Designing a nanobody against limonene-1,2-epoxide hydrolase

The target, limonene-1,2-epoxide hydrolase from Betaproteobacteria: MSTELNKQVAREFFRRFDAKDIAGALATMTDDATWWLAGRPEAIPTAGVKTKAQIARVFQAMMDQLKDGLRMEVTGAIAEGDQVALEVVSHGELHNGRTYRNQYHVLVTVRDGKISAVKEYLDTQHVVEVWFTPQT

The starting nanobody: QLQLVETGGGLVKPGGSLRLSCVVSGFTLIMLRMAWVRQAPGKELEWVSSIADILDITYYEDSVKGRFTISTDNAKNTLYLQMSSLKPEDTAVYYCARERGRPRIAEYWGQGTQVTVSS

Structure prediction before any mutation:
Amino acid sequence: MSTELNKQVAREFFRRFDAKDIAGALATMTDDATWWLAGRPEAIPTAGVKTKAQIARVFQAMMDQLKDGLRMEVTGAIAEGDQVALEVVSHGELHNGRTYRNQYHVLVTVRDGKISAVKEYLDTQHVVEVWFTPQT
Amino acid sequence: QLQLVETGGGLVKPGGSLRLSCVVSGFTLIMLRMAWVRQAPGKELEWVSSIADILDITYYEDSVKGRFTISTDNAKNTLYLQMSSLKPEDTAVYYCARERGRPRIAEYWGQGTQVTVSS
């Protein structure tokens, strides 16, 4: 596939996620897709390689805690071969009163018009503060 | 704000069953690694079981394998320990805890619930 088509595939995941269509976002991924989340498992239990089923559960757990989903905006993309590197920003308001606002570098591998692998790099300190630190 | 409340303990005869519950507030349970630990009178704390629910993985101490089952109900933000084939050696105060870092390192503890296995 062309690098431009690969960019479109990668962007479509985030467009659907932004629209709160999590099932549709997951459908852009192959059945055997993997999703790697940056972080130390000691502080971020969700860190590491996830199967498609596992990452789907992470997304649902996040969406359940958010008042009105997670806004996601792709602010840049470059592609080479079967890989797309995206710059992404996010914003969401949690039911517990916290604001989640993160910045990502996301490396996406595309196979046969679908996402087959993701490596997600982000502000892990913010992840810990918002999702894994108890309210005081 | 963080609260872990254990219930379901009691007196039971050897061979009996109990289900312990732990209602969690202040955290979303599915995102965490959770554990049951126990302390028999005069003994050190003993890790019993852990669950990393987001990964669909459970772990058990050898002496309870096949008799105890750890599970969650994420809609109720509740952790369970189903205990069957109970033995006098299982007599202890049972605590639910958030497990952090290395396995069996617990932080944030409930008040515990007493399980007594006796004739």
């Amino acid at each position: 596939m062309s690098t431009e088509l690969n960019k479109q595939v990668a962007r479509e995941f985030f467009r659907r996620f932004d629209a709160k269509d999590i099932a549709g976002a997951l459908a852009t991924m192959t059945d055997d897709a993997t999703w790697w989340l940056a972080g130390r498992p000691e502080a971020i239990p969700t860190a590491g390689v996830k199967t498609k089923a596992q990452i789907a559960r992470v997304f649902q757990a996040m969406m359940d805690q958010l008042k009105d989903g997670l806004r996601m905006e792709v602010t840049g993309a470059i592609a080479e071969g079967d890989q797309v590197a995206l710059e992404v920003v996010s914003h969401g308001e949690l039911h517990n009163g916290r604001t989640y606002r993160n910045q990502y570098h996301v490396l996406v591998t595309v196979r046969d018009g679908k996402i087959s692998a993701v490596k997600e790099y982000l502000d892990t300190q913010h992840v810990v503060e918002v999702w894994f630190t108890p309210q005081t | 704000q963080l609260q872990l409340v254990e219930t379901g303990g009691g007196l039971v005869k050897p061979g009996g069953s109990l289900r312990l519950s732990c209602v969690v507030s202040g955290f979303t349970l599915i995102m965490l690694r959770m554990a049951w630990v126990r302390q028999a009178p005069g003994k050190e704390l003993e890790w019993v079981s852990s669950i990393a629910d987001i990964l669909d993985i459970t772990y058990y101490e050898d002496s309870v394998k096949g008799r105890f089952t750890i599970s969650t109900d994420n809609a109720k933000n509740t952790l369970y320990l189903q205990m069957s084939s109970l033995k006098p050696e299982d007599t202890a105060v049972y605590y639910c805890a958030r497990e952090r870092g290395r396995p069996r390192i617990a932080e944030y503890w409930g008040q515990g619930t007493q399980v007594t296995v006796s004739s």

The site on the target includes a helical stretch bearing Gln54, Arg57, Val58, Ala61 and Gln65, a loop around Pro45, nearby Lys50, and the chain's end from Trp131 onward. The nanobody's binding loops are CDR1, CDR2 and CDR3. Numbering is sequential along each chain, and residues below belong to the binder unless marked as the target's. Every structure, contact and outcome here is a computed view of the interface, not a laboratory measurement.

1. Problem: Thr28 in CDR1 rests against target Gln65 and hydrogen-bonds to it. What happens with leucine in place of Thr28? Solution: The mutant is far less likely to bind, by the model. It has no reliable pose from which to read contacts. Leucine lacks the bonding hydroxyl, and its extra bulk may fit poorly here.

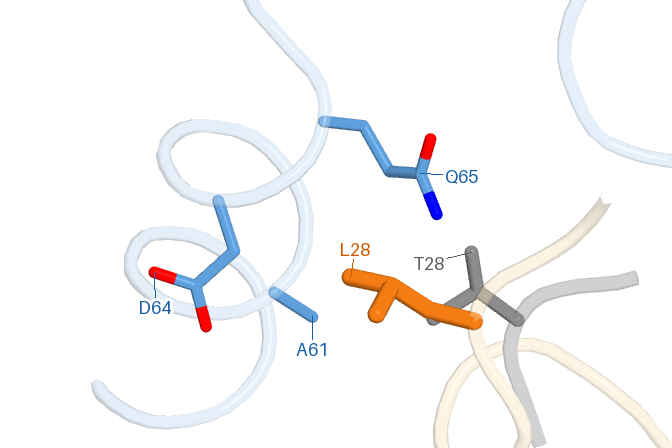
Leucine in place of Thr28 near target Ala61, Asp64 and Gln65, with the old side chain gray, the new one orange and target residues blue. Throughout, dashed lines are the polar contacts of just the one model drawn; the description keeps to bonds found in a majority of the models.

2. Problem: Asp56 in CDR2 grazes target Arg57, while Gly101 in CDR3 has no steady partner. How does tyrosine in place of Asp56 fare with histidine in place of Gly101? Solution: The modelled interaction gets much weaker. No clear placement emerges. Either ring could crowd its loop, but their effects cannot be separated.

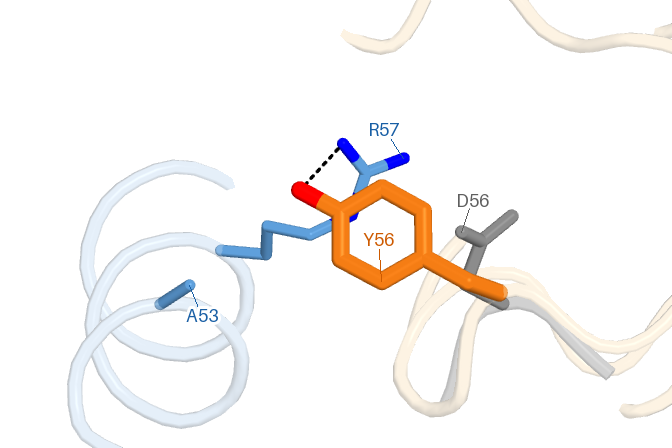
Tyrosine in place of Asp56, with target Ala53 and Arg57.

3. Problem: Thr28 bonds to target Gln65, and Ile30 lies against target Ala61. What follows from asparagine in place of Thr28 and aspartate in place of Ile30? Solution: The pair is predicted to be very harmful, leaving the pose uncertain. A charge facing alanine's methyl group is a plausible cost, though asparagine may contribute.

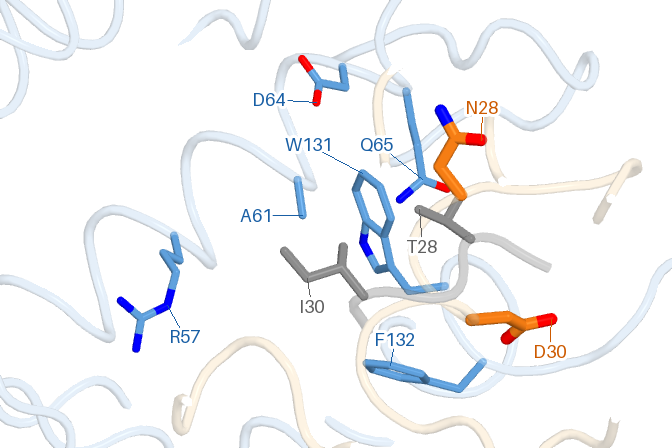
Asparagine in place of Thr28 and aspartate in place of Ile30, near target Ala61 and Gln65.

4. Problem: Ile54 in CDR2 sits against target Arg57 and Val58, and Arg100 in CDR3 brushes target Glu42. What about serine in place of Ile54 with glycine in place of Arg100? Solution: Binding becomes far less likely, by the model, with no dependable arrangement. Serine may give up nonpolar packing, and glycine may loosen CDR3.

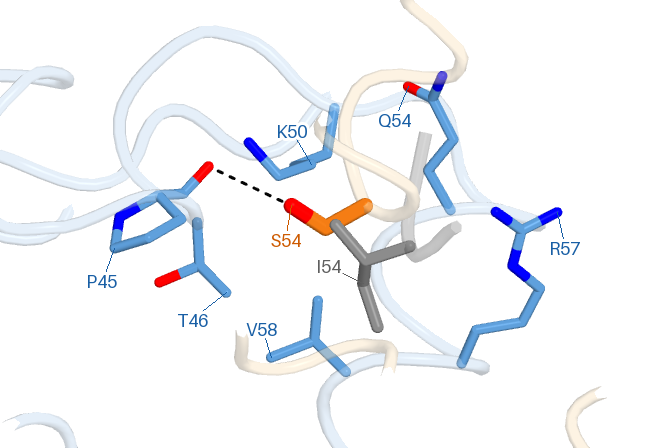
Serine in place of Ile54, near target Gln54, Arg57 and Val58.

5. Problem: At that same contact with target Arg57 and Val58, what does valine in place of Ile54 do? Solution: The modelled interaction gets stronger, making this the best design so far. Valine keeps both contacts and adds a backbone hydrogen bond to target Arg57. Asp56 now leans on that arginine and Gly26 forms a backbone bond with target Gln135, though Thr28 loses its hydrogen bond. A shorter but still branched, nonpolar side chain probably lets the loop settle closer.

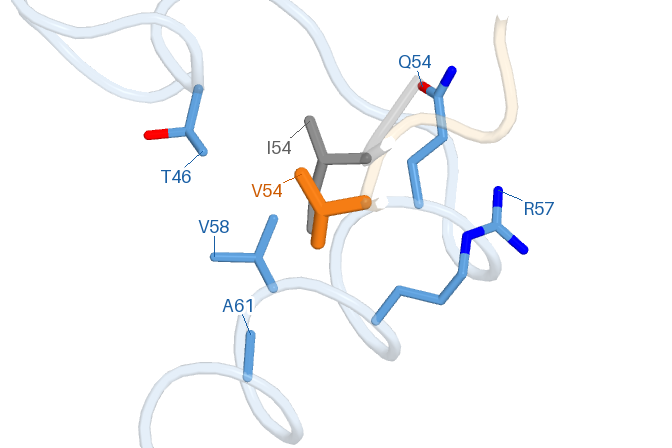
Valine in place of Ile54, near target Arg57, Val58 and Ala61.

6. Problem: With Val54 carried forward, Asp56 lies against target Arg57. How does glutamate in place of Asp56 compare? Solution: It is predicted to be harmful. Glutamate gains a salt bridge to target Arg57, but the backbone bond between Gly26 and target Gln135 disappears. Accommodating the longer side chain may shift the binder at a cost elsewhere.

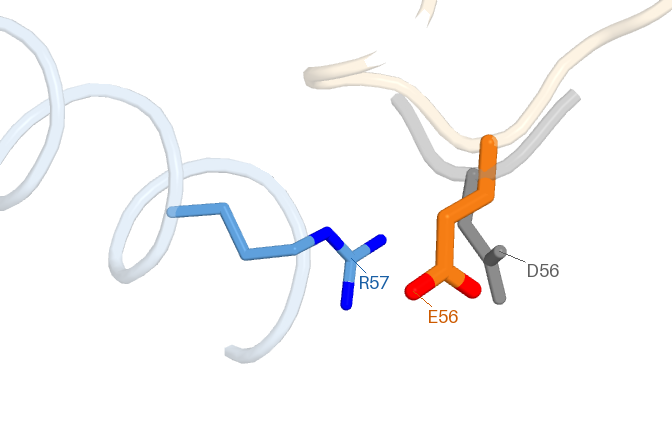
Glutamate in place of Asp56, beside target Arg57.

7. Problem: Phe27 in CDR1 meets target Pro134, while Leu55 in CDR2 touches target Lys50 and bonds through its backbone to target Gln54. What comes of alanine in place of Phe27 and histidine in place of Leu55? Solution: By the model, this mutant is much less likely to bind. Its position is unresolved, perhaps because both loops give up hydrophobic packing.

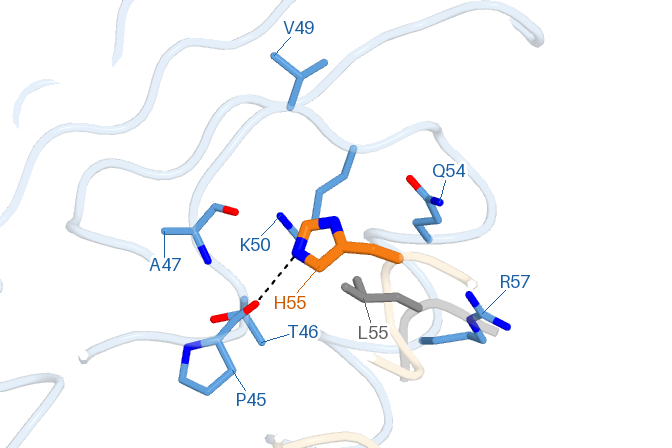
Histidine in place of Leu55, near target Lys50 and Gln54.

8. Problem: Val54 nestles against target Arg57 and Val58. What is the effect of glutamine in place of Val54? Solution: The modelled interaction gets far weaker, and no convincing pose remains. Alongside the serine, isoleucine and valine results, this suggests a spot suited to a compact hydrophobic group.

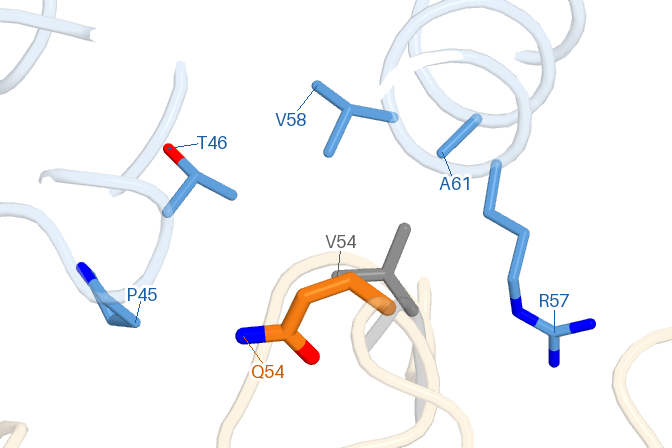
Glutamine in place of Val54, near target Arg57 and Val58.

9. Problem: The ring of Phe27 rests on target Pro134. How does asparagine in place of Phe27 turn out? Solution: The change is predicted to be very harmful, and the binder cannot be placed reliably. Aromatic rings pack well against proline, and a small amide probably cannot supply that surface.

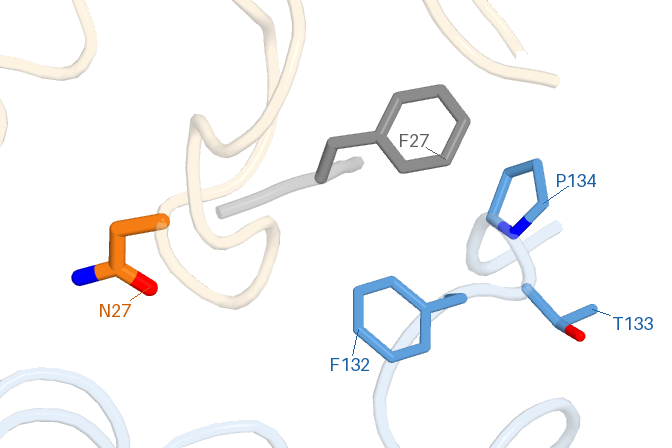
Asparagine in place of Phe27, laid onto the earlier design's pose, with target Phe132, Thr133 and Pro134.

10. Problem: Ile57 in CDR2 skims target Gln54, and Arg100 now contacts target Glu42 and bonds to its backbone. What happens with glutamate in place of Ile57 and isoleucine in place of Arg100? Solution: The pair is predicted to be harmless but brings no gain, so it is not kept. Glu57 stays marginal, Ile100 touches target Glu42 without the bond, and Tyr108 leaves target Pro134. The arginine's hydrogen bond appears dispensable here.

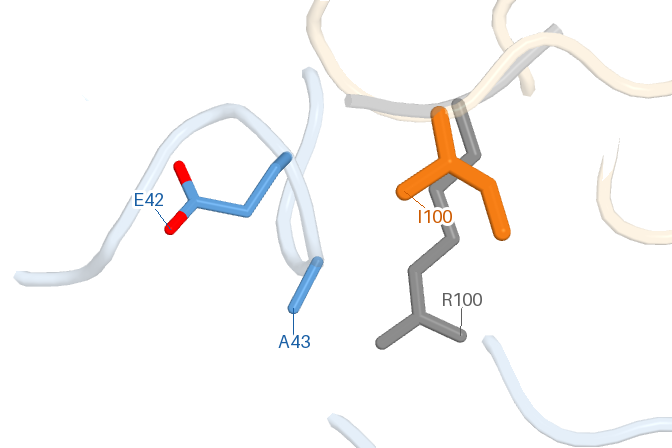
Isoleucine in place of Arg100, with target Glu42 and Ala43.

11. Problem: Leu32 in CDR1 presses on target Phe132, and Asp53 in CDR2 only just reaches target Arg57. What about phenylalanine in place of Leu32 with glutamine in place of Asp53? Solution: The mutant is less likely to bind, by the model. Both positions keep their contacts and Thr28 regains its bond, but Phe27 leaves target Pro134, and Val54 and Arg98 lose their bonds to target Arg57 and Phe132, respectively. Either larger side chain might displace its neighbours.

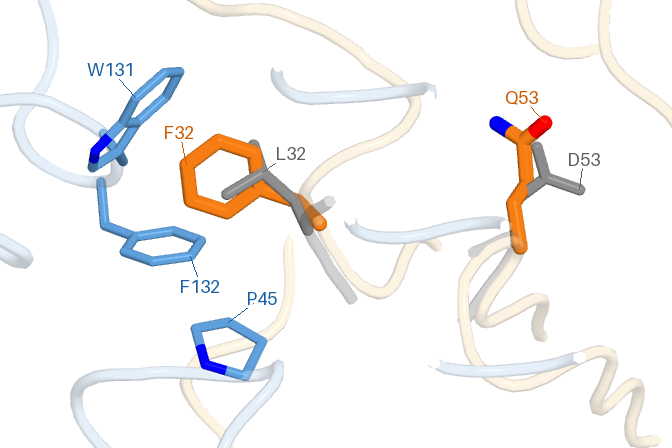
Phenylalanine in place of Leu32 and glutamine in place of Asp53, with target Pro45, Trp131 and Phe132.

12. Problem: Tyr108 in CDR3 lies against target Pro134. What does glycine in place of Tyr108 do? Solution: The modelled interaction gets weaker. Glycine makes no lasting contact, and Gly26, Thr28 and Met31 lose links to target Gln135, Gln65 and Ala61, respectively. The ring may help hold CDR1 in position.

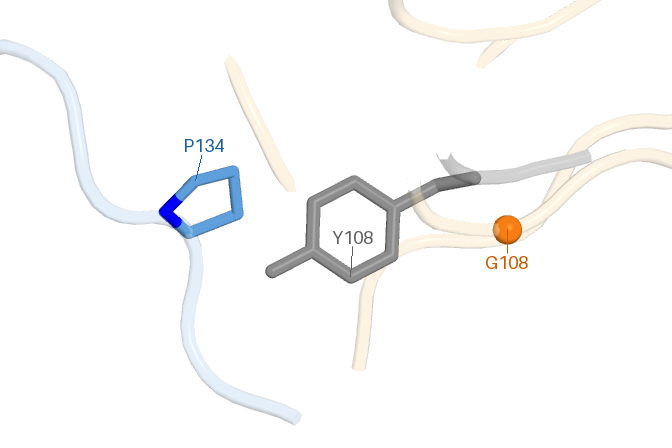
Glycine in place of Tyr108, beside target Pro134.

13. Problem: Met31 in CDR1 reaches target Thr46, Ala61, Trp131 and Phe132. How does leucine in place of Met31 fare? Solution: This change is predicted to be harmful. Leucine loses target Thr46 while keeping the others, probably because its branched chain has less reach.

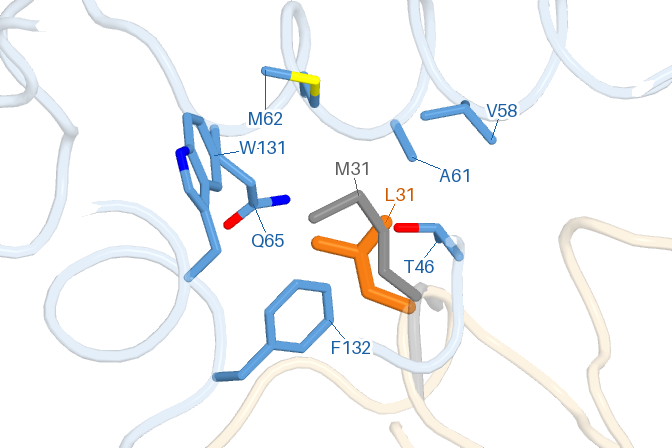
Leucine in place of Met31, among target Thr46, Ala61, Trp131 and Phe132.

14. Problem: Leu32 contacts target Phe132, and Tyr108 contacts target Pro134. What follows from phenylalanine in place of both Leu32 and Tyr108? Solution: The modelled interaction gets much weaker, with no trustworthy pose. Phe32 also features in mutant 11, so its bulk is suspect, but the lost tyrosine hydroxyl could matter too.

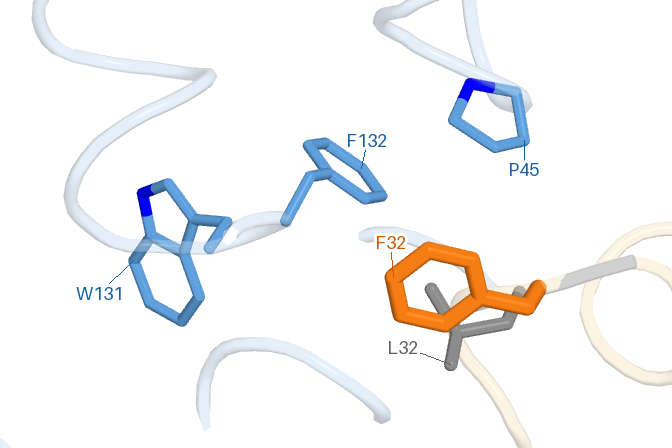
Phenylalanine in place of Leu32, with target Pro45, Trp131 and Phe132.

15. Problem: Met31 spans target Thr46, Ala61, Trp131 and Phe132, while Ala52 in CDR2 has no stable contact. What happens with leucine in place of both Met31 and Ala52? Solution: The mutant is far more likely to bind, by the model, and becomes the best design so far. Leu52 reaches target Pro45, while Leu31 keeps only target Phe132. Asp53 regains a salt bridge and backbone bond to target Arg57 as Asp56 lets go, and Thr28 bonds to target Gln65 again. Since Leu31 alone is unfavorable, the gain probably comes from Leu52 filling space, perhaps in cooperation with Leu31.

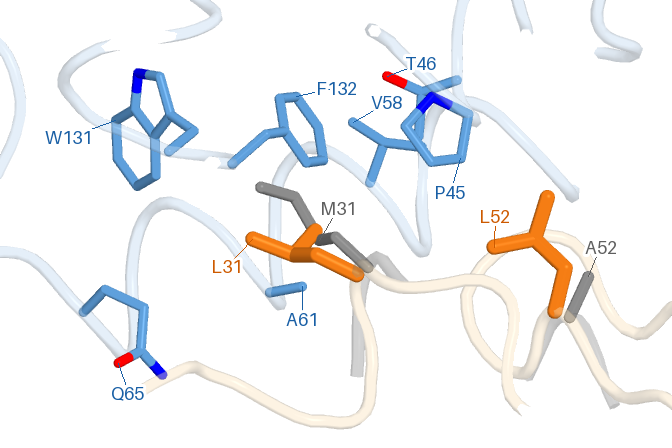
Leucine in place of Met31 and Ala52, near target Pro45, Ala61 and Phe132.

16. Problem: In this new design, Thr28 bonds to target Gln65 and Gly101 grazes target Glu42. What is the effect of proline in place of both Thr28 and Gly101? Solution: The pair is predicted to be helpful and is carried forward. Pro28 rests on target Gln65, Pro101 on target Glu42, and Phe27 gains target Phe132. Gly26 loses its backbone bond, and packing lapses between Val54 and target Arg57 and between Tyr108 and target Pro134. Stiffer loops may outweigh these losses, though neither proline is tested alone.

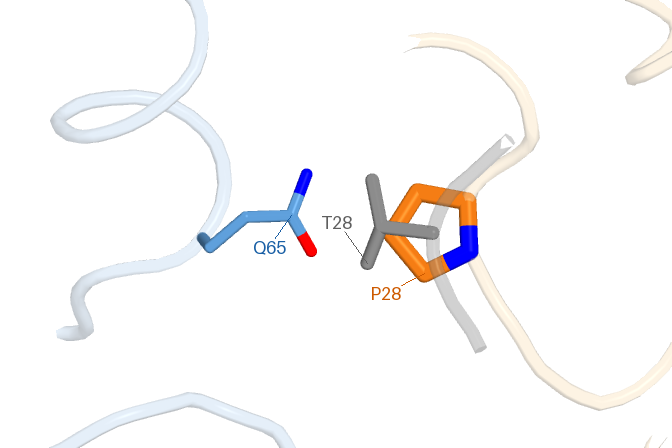
Proline in place of Thr28, beside target Gln65.

17. Problem: Leu32 now only brushes target Pro134. How does asparagine in place of Leu32 compare? Solution: The modelled interaction gets stronger, giving a new best design so far. Asn32 lightly touches target Pro45 and Phe132. Leu2 in the framework and Gly26 gain backbone bonds with target Gln135, Leu31 trades target Phe132 for target Ala61, and Phe27 leaves target Phe132 and Thr133. Asparagine's own contacts do not explain the gain, which may come from CDR1 resettling.

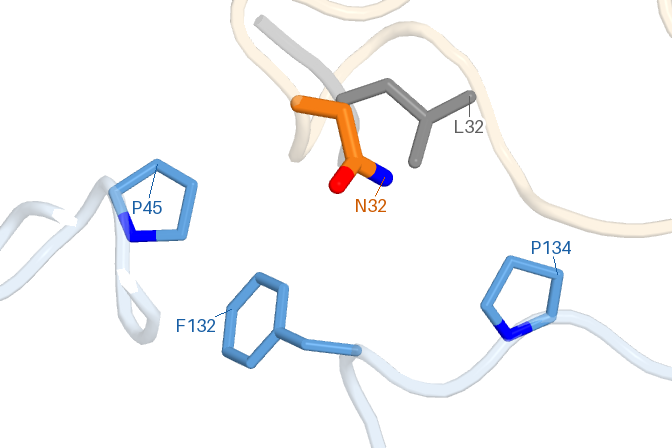
Asparagine in place of Leu32, with target Pro45, Phe132 and Pro134.

18. Problem: Arg100 now makes only glancing contact with target Glu42. What does glycine in place of Arg100 do? Solution: Binding is less likely, by the model. The glancing contact persists and Asp53 gains a backbone bond to target Arg57, but Leu2 loses its bond with target Gln135 and Pro101 leaves target Pro41. Given the earlier tolerance of isoleucine, glycine's flexibility may matter more than the lost charge.

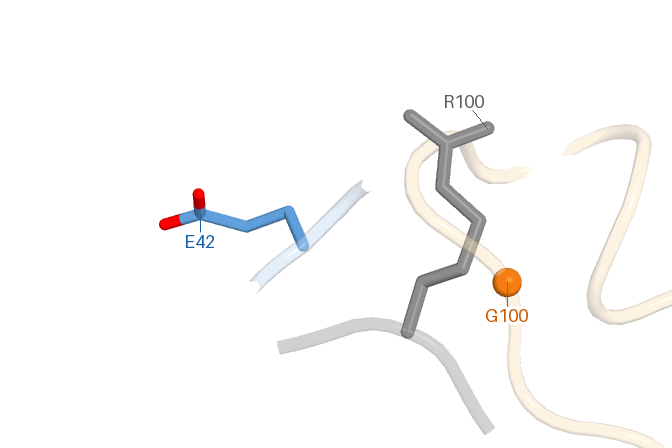
Glycine in place of Arg100, beside target Glu42.

The best design overall is mutant 17, which carries Pro28, Leu31, Asn32, Leu52, Val54 and Pro101. By the model, it is far more likely to bind than the starting nanobody, and its interface is predicted with confidence.

Its sequence: QLQLVETGGGLVKPGGSLRLSCVVSGFPLILNRMAWVRQAPGKELEWVSSILDVLDITYYEDSVKGRFTISTDNAKNTLYLQMSSLKPEDTAVYYCARERPRPRIAEYWGQGTQVTVSS

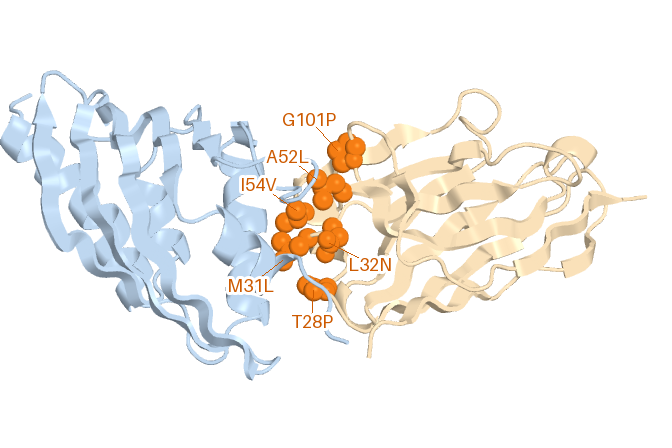
The final complex, with the target pale blue, the binder pale orange and the side chains that differ from the start as orange spheres.

What does this target want from a binder? The predictions favor closely fitted nonpolar side chains supported by backbone hydrogen bonds. In CDR2, that means leucine at 52 against target Pro45, compact valine at 54 against target Arg57 and Val58, and leucine at 55 along target Lys50 and Gln54. In CDR1, Ile30 and Leu31 cover target Ala61, Pro28 meets target Gln65, and position 32 does better with asparagine than leucine in the final setting.

Around target Pro134, the predictions favor keeping the aromatic Phe27 and Tyr108, while Leu2, Gly26 and Arg98 bond to the nearby target backbone. Pro101 and Arg102 cover target Glu42. The models disfavor polar replacements at 27 and 54, leucine at 28, glycine at 100 or 108, and possibly phenylalanine at 32. They also favor judging the whole interface, since a new salt bridge can accompany a weaker modelled interaction, and a change that is unfavorable alone can belong to a favorable pair.